Client: My target is the lasso peptide biosynthesis B2 protein from Sphingomonas sp. ID1715.

Target sequence: MRTLSIMGYALAPDVHACVADDRVYFLDAGRDRYCKAGPSASQALIARNKAASTPDNASLTPLVEAGLLTFSDDRRARLRLCTHPSPSDDLHGVRDRRASPRLTDIVDIAWLALLASRRLRRHGFADALRWAGVEAPVTGLRKSAIDELARCVACFEGARTLLPTSPRCLLDSLILRRWCSARGIATAMVIGIRPLPFAAHCWVEHEGVVLNGSKDSVANFKPICVA

My starting design, an 84-residue minibinder: MKKEREFEVEDKDGGLKKLVLVWEPDEDGNLYVEVYDKDSSSDEPVLYAKLNDDGDIINQTRTFSEEPLTDEELKKVLEVVRKL

The predicted pose of the binder on its target:
């Protein structure tokens, strides 16, 4: 019995989705989990992203019950799936990557690491993403020359290696995002998934340039969330 | 290298859900883990997971198909996975 054939669907709050290998994957940032939709549900969700099909509600019921989808009064709204493009470049070929962190840089990065760690532990993954992405409406924001980016990131990396905590892609991306914002550099934090074997990874971009990693390594991951 | 173990977890109705745990190490020393529902008609895992050297689950995804793991079943399954 189909109880909601006249209702629309939307991603639940703090839920993100992408298509990989003809299957829909979810990142539920509120519950810090990844989920894979079944084949029938995936096809229904892909169709709803295109806004071209009529509802097929039976295959979506487990996703609503799991809190990944919610009902929407807007039956015509397209389901939003992540379409973020793969990055075009990285910093590995940049000639002037030298920078030594100053003591104030080390203190600032240590403080950001403490704040990011506290956000993750006390308030969860979704809150940490919002915290890292809260920037003045890009006051002083500008497109930065690649040499400037490379020096800024090298300074961050140098200071980061002096901290007693082990590198982690999530924590380091959160810190780097805030580090760049403080310097007027617009960034995006991207979370991607690889279907088989399943893995998730996150990185920071400026204008399609990967700041903490190589474009080739992140190309293996399909973006699911851009914050 | 690839290993298997059968196990059961209590479902929400008090019955037993029969599962198969399959795992193998990768080149970096992590474990790739798949969990299958023994009675499912689907041939794909109900759970994918990856454990690091310290036994922490660093990646996981639950498959939401015909008979997905419930939240309570997942907790019990993850307890088993962590003991690898």
């Amino acid at each position: 019995m189909r109880t909601l054939s006249i209702m629309g669907y939307a991603l639940a709050p703090d839920v993100h989705a992408c298509v990989a290998d003809d299957r829909v994957y979810f990142l539920d940032a509120g519950r810090d989990r990844y989920c894979k939709a079944g084949p029938s549900a995936s096809q229904a969700l892909i169709a709803r992203n295109k806004a071209a099909s009529t509802p097929d509600n039976a295959s979506l019921t487990p996703l609503v019950e799991a809190g990944l989808l919610t009902f929407s009064d807007d039956r015509r709204a397209r389901l939003r799936l992540c379409t973020h493009p793969s990055p075009s470049d990285d910093l590995h070929g940049v000639r002037d990557r030298r920078a030594s962190p100053r003591l104030t840089d080390i203190v600032d990065i240590a403080w950001l690491a403490l704040l990011a760690s506290r956000r993750l532990r006390r308030h969860g993954f979704a809150d940490a993403l919002r915290w890292a992405g809260v920037e003045a409406p890009v006051t002083g924001l500008r497109k930065s020359a690649i040499d400037e980016l490379a020096r800024c990131v090298a300074c961050f990396e140098g200071a980061r290696t002096l901290l007693p905590t082990s590198p982690r892609c999530l924590l380091d991306s959160l810190i780097l995002r805030r580090w760049c914002s403080a310097r007027g550099i617009a960034t995006a934090m991207v979370i991607g998934i690889r279907p088989l074997p399943f893995a998730a990874h996150c990185w920071v971009e400026h204008e399609g340039v990967v700041l903490n990693g190589s474009k080739d390594s992140v190309a293996n991951f399909k973006p699911i969330c851009v914050a | 290298m690839k290993k298997e173990r059968e196990f059961e977890v209590e479902d929400k109705d008090g019955g037993l859900k029969k599962l198969v745990l399959v795992w193998e190490p990768d080149e970096d020393g992590n474990l790739y883990v798949e969990v299958y529902d023994k009675d499912s008609s689907s041939d794909e895992p109900v759970l994918y997971a990856k454990l690091n050297d310290d036994g922490d689950i660093i990646n996981q995804t639950r498959t939401f198909s015909e008979e997905p793991l419930t939240d309570e079943e997942l907790k019990k399954v993850l307890e088993v996975v962590r003991k690898l």

How does it sit on the target?

Consultant: The complexes are modelled and the binding outcomes predicted from them, so nothing here is measured. The binder's fifth strand runs alongside a target strand, with binder R62 and F64 making backbone hydrogen bonds to target Y34, K36 and G38. The F64 ring rests against target C35, L63 and A66, while binder N59 and T61 lie against target F198 and hydrogen-bond to nearby backbone.

Elsewhere, binder E44 forms salt bridges with target R23 and K36, binder Y48 hydrogen-bonds to that same lysine, and binder Y32 leans on target P197.

Client: Before I put E44K on the order sheet, does it hurt binding?

Consultant: Yes, predicted binding suffers badly. The glutamate reaches from a binder loop to positively charged R23 and K36 on the target. Lysine probably turns that attraction into repulsion, and the candidate has no reliable docking position.

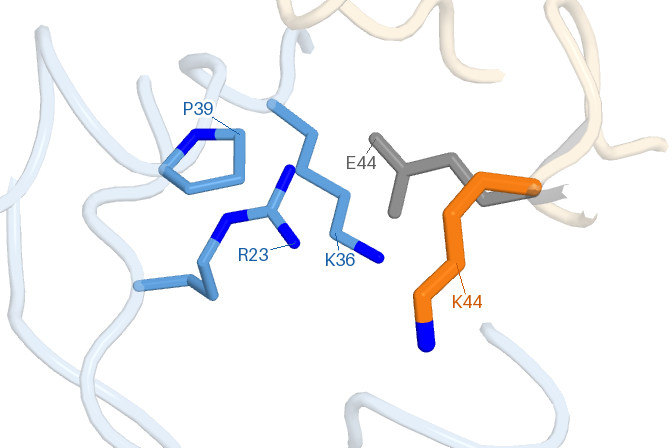
E44K laid onto the earlier design's pose, with the old side chain gray, the new one orange and target R23, K36 and P39 blue. Only one of the repeated predictions is pictured each time, with dashes for its possible hydrogen bonds; the text counts only contacts that most of the models share.

Client: How would you characterise the impact of E44L on the bound state?

Consultant: The modelled bound state is greatly destabilised, again with no dependable placement. Leucine is uncharged, so simply losing the salt bridges to target R23 and K36 may be enough to do the damage.

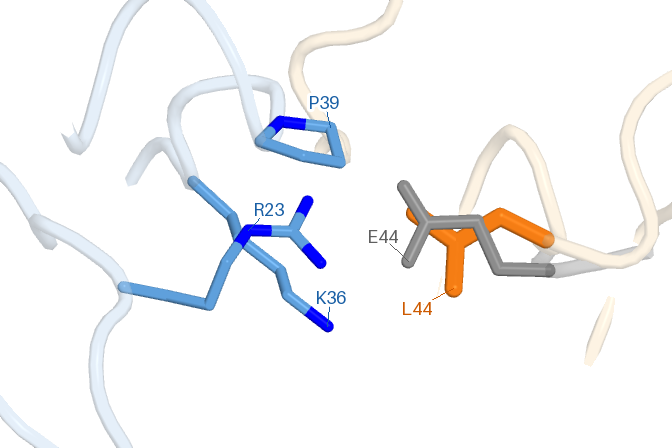
E44L superimposed on the earlier design's pose, near target R23, K36 and P39.

Client: How does D11L compare with the running best?

Consultant: It is predicted to match the starting design, which we keep. Neither side chain maintains contact with the target from this spot on the binder's first strand, which probably explains the indifference.

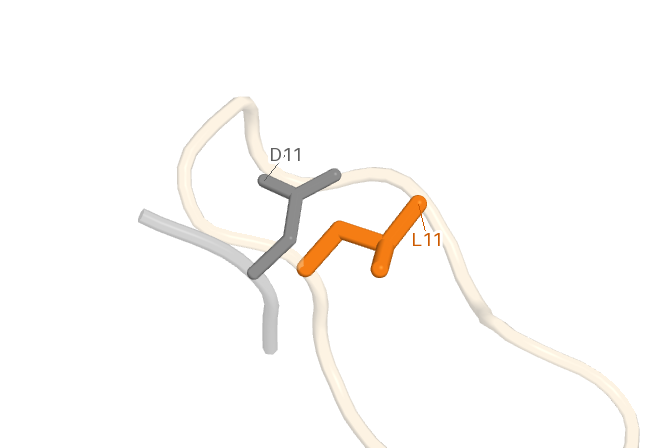
D11L, with no target residue close enough to draw.

Client: Would Q60W hurt binding?

Consultant: No, it is predicted to be essentially neutral. This fifth-strand glutamine only grazes target Y34 and F198, whereas tryptophan lies against target R33. Binder Y32 also gains a hydrogen bond to target R194, and binder Y48 meets target F198. The added contacts bring no evident benefit, so the change is left behind.

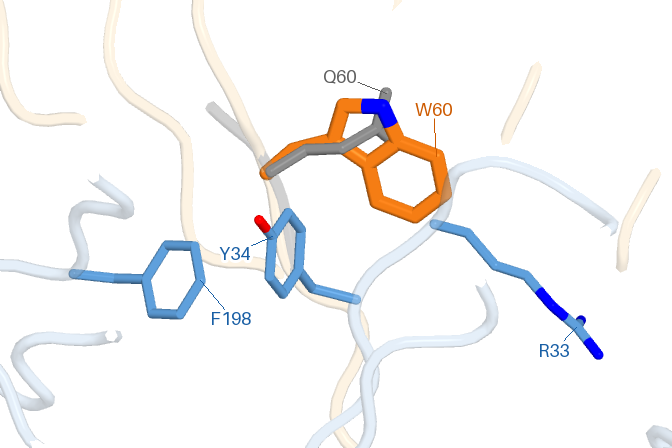
Q60W beside target R33, Y34 and F198.

Client: What does S65P do to the bound state?

Consultant: It destabilises it, in the prediction. The serine, in the loop after the fifth strand, brushes target G38 and P62. Proline makes no lasting contact, and binder T61 loses its hydrogen bond to the backbone of target C35. Proline's rigidity may disturb the adjoining strand.

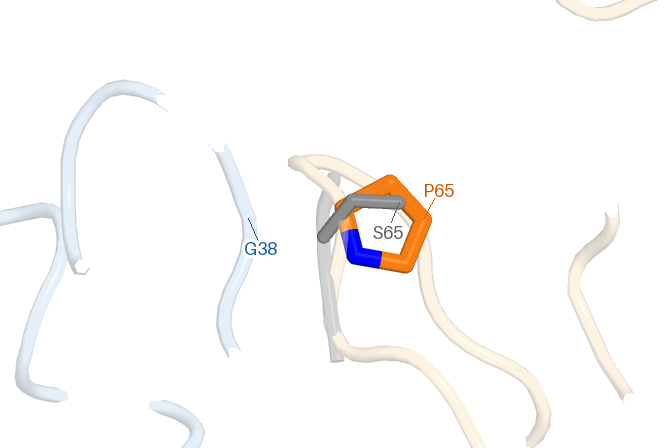
S65P beside target G38.

Client: Evaluate R62W against the running best.

Consultant: It is expected to underperform by a wide margin. The arginine sits near the like charge of target R33 while its backbone pairs with target Y34 and K36. Tryptophan removes that charge, yet the binder cannot be placed with confidence. Its bulk may interfere with the strand pairing.

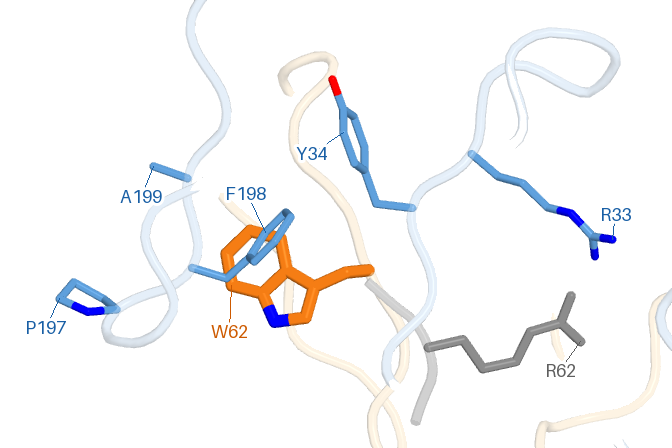
R62W laid onto the earlier design's pose, among target R33, Y34, P197, F198 and A199.

Client: If I order F64E, does binding suffer?

Consultant: Yes, predicted binding is weaker. Glutamate keeps the backbone bonds and still touches target C35 and L63, but loses target A66. The hydrogen bonds from binder Y48 to target K36 and from binder T61 to target C35 also go. A charged group probably suits this hydrophobic patch poorly.

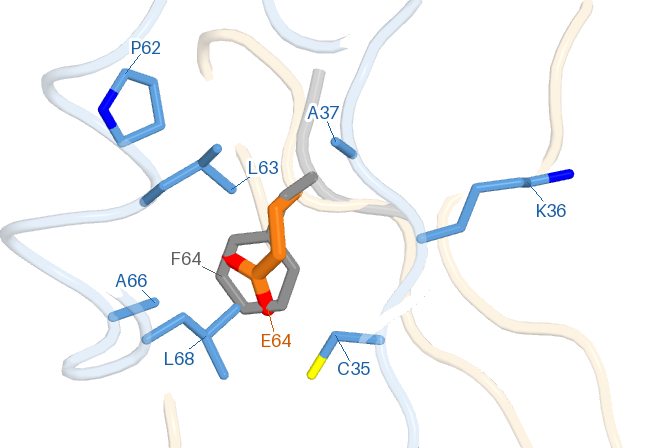
F64E among target residues including C35, L63, A66 and L68.

Client: How does the bound state respond to R62K?

Consultant: It is strongly destabilised in the model. Lysine keeps the positive charge and could in principle make the same backbone bonds to target Y34 and K36, but no trustworthy arrangement emerges. The contacts don't explain so large an effect.

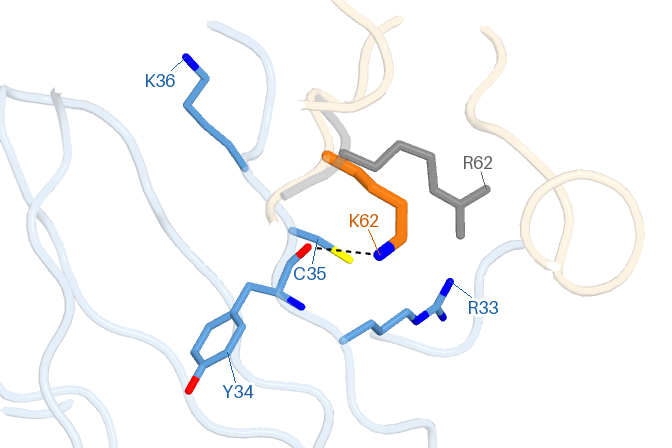
R62K beside target R33, Y34, C35 and K36.

Client: How does Y48F measure up to the running best?

Consultant: It is predicted to outperform it by far, and becomes the new running best. Removing the hydroxyl from this fourth-strand residue ends its hydrogen bond to target K36, and the ring now packs against target F198. Binder K50 also ceases to sit near the like charge of target R194.

Better hydrophobic packing and less repulsion may outweigh the losses, which include binder N59's contact with target F198 and binder T61's bond to target C35.

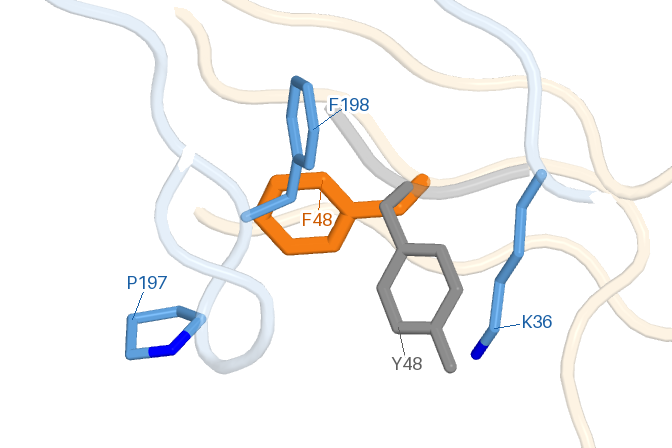
Y48F with target K36, P197 and F198.

Client: With Y48F in place, would F64Y hurt?

Consultant: Yes, computed binding suffers. Tyrosine keeps the backbone bonds and most of the packing, and adds a hydrogen bond to target R33. However, it loses the contact with target L68 that phenylalanine makes in the running best. As with glutamate, the patch seems to prefer a wholly nonpolar side chain.

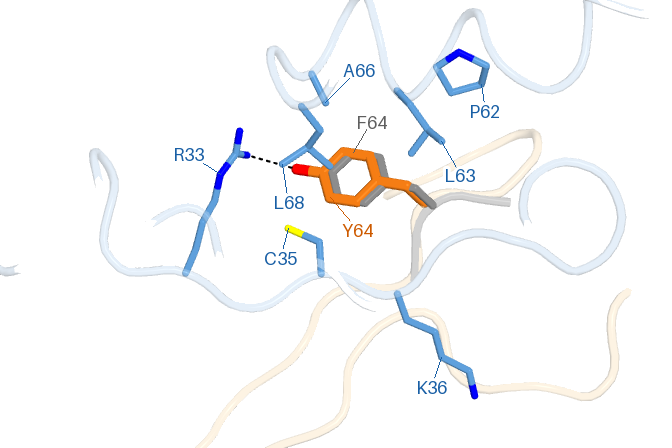
F64Y among target residues including R33, C35, L63, A66 and L68.

Client: What is the impact of R62Q on the bound state?

Consultant: Its predicted stability is about the same, so arginine stays. Glutamine preserves the backbone pairing and removes the like charge near target R33, while binder D71 gains a salt bridge to target R31. Arginine therefore seems replaceable, at least alongside Y48F, but relieving the repulsion brings no clear gain.

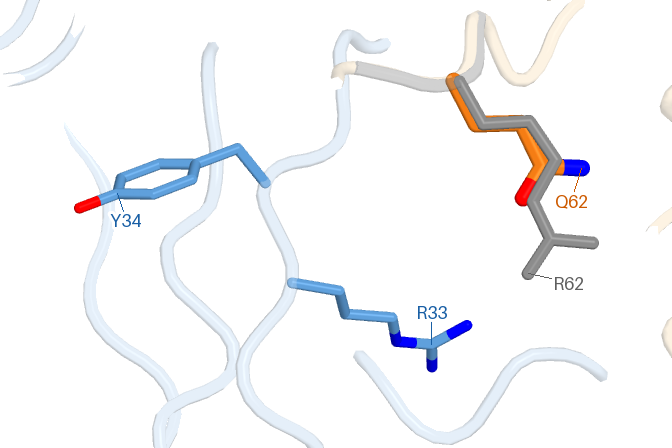
R62Q beside target R33 and Y34.

Client: Weigh T63K against the running best.

Consultant: It is predicted to fall far short. This fifth-strand threonine makes only glancing contact with target R23 and K36, and with lysine there is no convincing bound arrangement. The likely cause is a positive charge beside the basic pair that binder E44 engages.

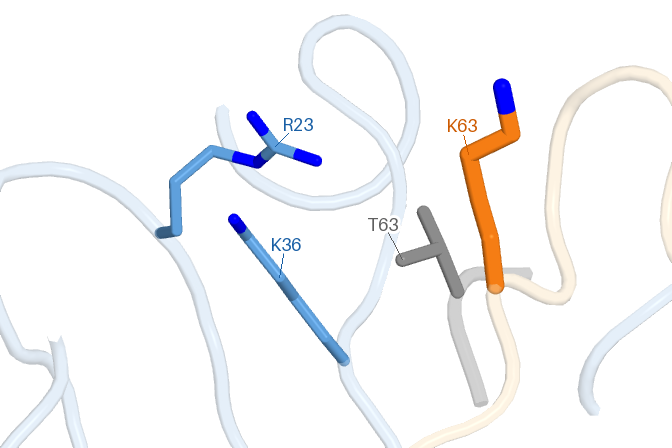
T63K near target R23 and K36.

Client: Before T61I goes on the order sheet, does it hurt binding?

Consultant: No, it is predicted to help, and it joins Y48F in the running best. Threonine hydrogen-bonds to the backbone of target Y34 and touches target Y34 and F198. Isoleucine gives up the bond but extends the packing to target Y25, C35 and K36. Binder D71, on the helix, also gains a salt bridge to target R33.

Both side chains are beta-branched and suit a strand, but the larger, nonpolar one probably fits this aromatic surface better.

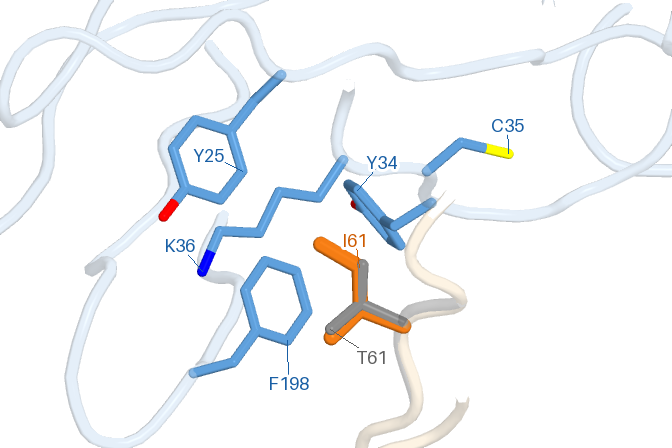
T61I among target Y25, Y34, C35, K36 and F198.

Client: How would you describe the bound state with R62P?

Consultant: It is predicted to be severely destabilised, with the binder's position left uncertain. Arginine pairs through its backbone with target Y34 and K36. Proline has no amide hydrogen to donate and constrains the chain, so it probably breaks that pairing.

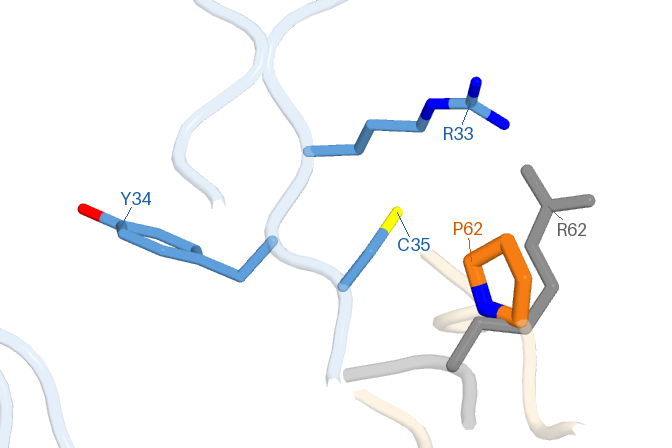
R62P beside target R33, Y34 and C35.

Client: Where does N59V stand against the running best?

Consultant: It is expected to match it, and isn't carried forward. Asparagine touches target A199 and hydrogen-bonds to the backbone of target A200. Valine rests on target Y34 and F198 instead, and binder D71 loses its salt bridge. The gains and losses may cancel.

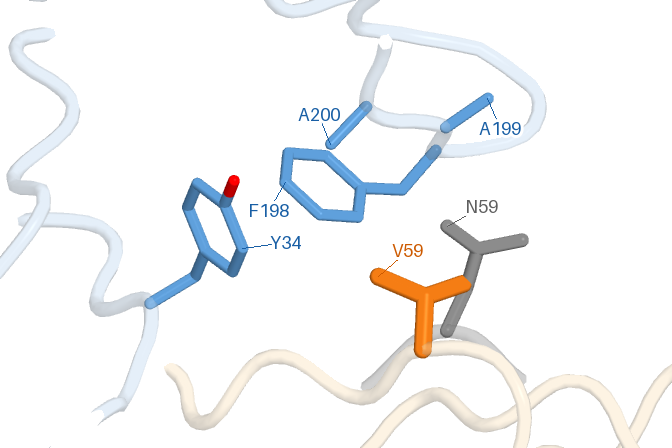
N59V with target Y34, F198, A199 and A200.

Client: Would E44D cost me any binding?

Consultant: No, the prediction is essentially neutral, and glutamate stays. Aspartate is shorter but still bridges to target R23 and K36, although binder N59's hydrogen bond and binder D71's salt bridge disappear. Set beside lysine and leucine, this suggests that negative charge matters more here than reach.

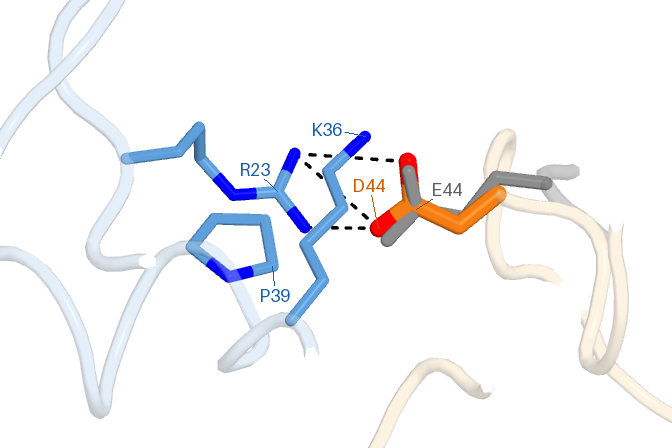
E44D near target R23, K36 and P39.

Client: Which design comes out best overall?

Consultant: The one carrying Y48F and T61I. It is predicted to bind far better than the start, with a confidently modelled interface.

Its sequence: MKKEREFEVEDKDGGLKKLVLVWEPDEDGNLYVEVYDKDSSSDEPVLFAKLNDDGDIINQIRTFSEEPLTDEELKKVLEVVRKL

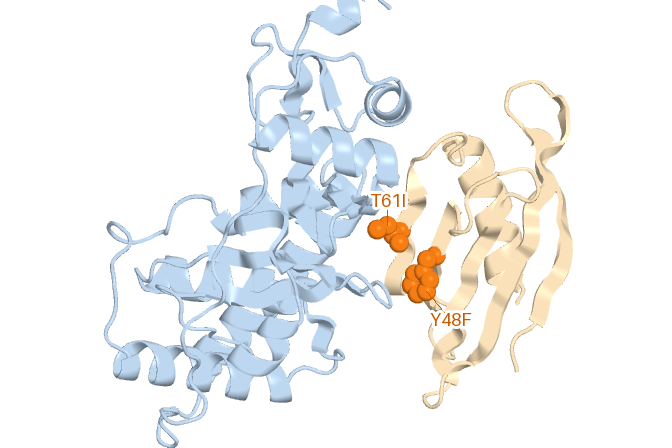
The whole final complex, with the target pale blue, the binder pale orange and the Y48F and T61I side chains as orange spheres.

Client: So what does this target want from a binder?

Consultant: The predictions favour a strand paired with the target backbone from Y34 to G38, supported by nonpolar side chains. On the binder, that means isoleucine at 61 against target Y25, Y34 and F198, phenylalanine at 48 against target P197 and F198, and phenylalanine at 64 against target C35, L63 and A66. They also favour glutamate or aspartate at binder position 44, facing target R23 and K36.

They disfavour lysine near that basic pair, at binder position 44 or 63, as well as leucine at 44, polar groups at 64 and proline at 62 or 65. Binder position 62 needs particular care: arginine and glutamine are tolerated, while lysine and tryptophan fare badly in the starting design.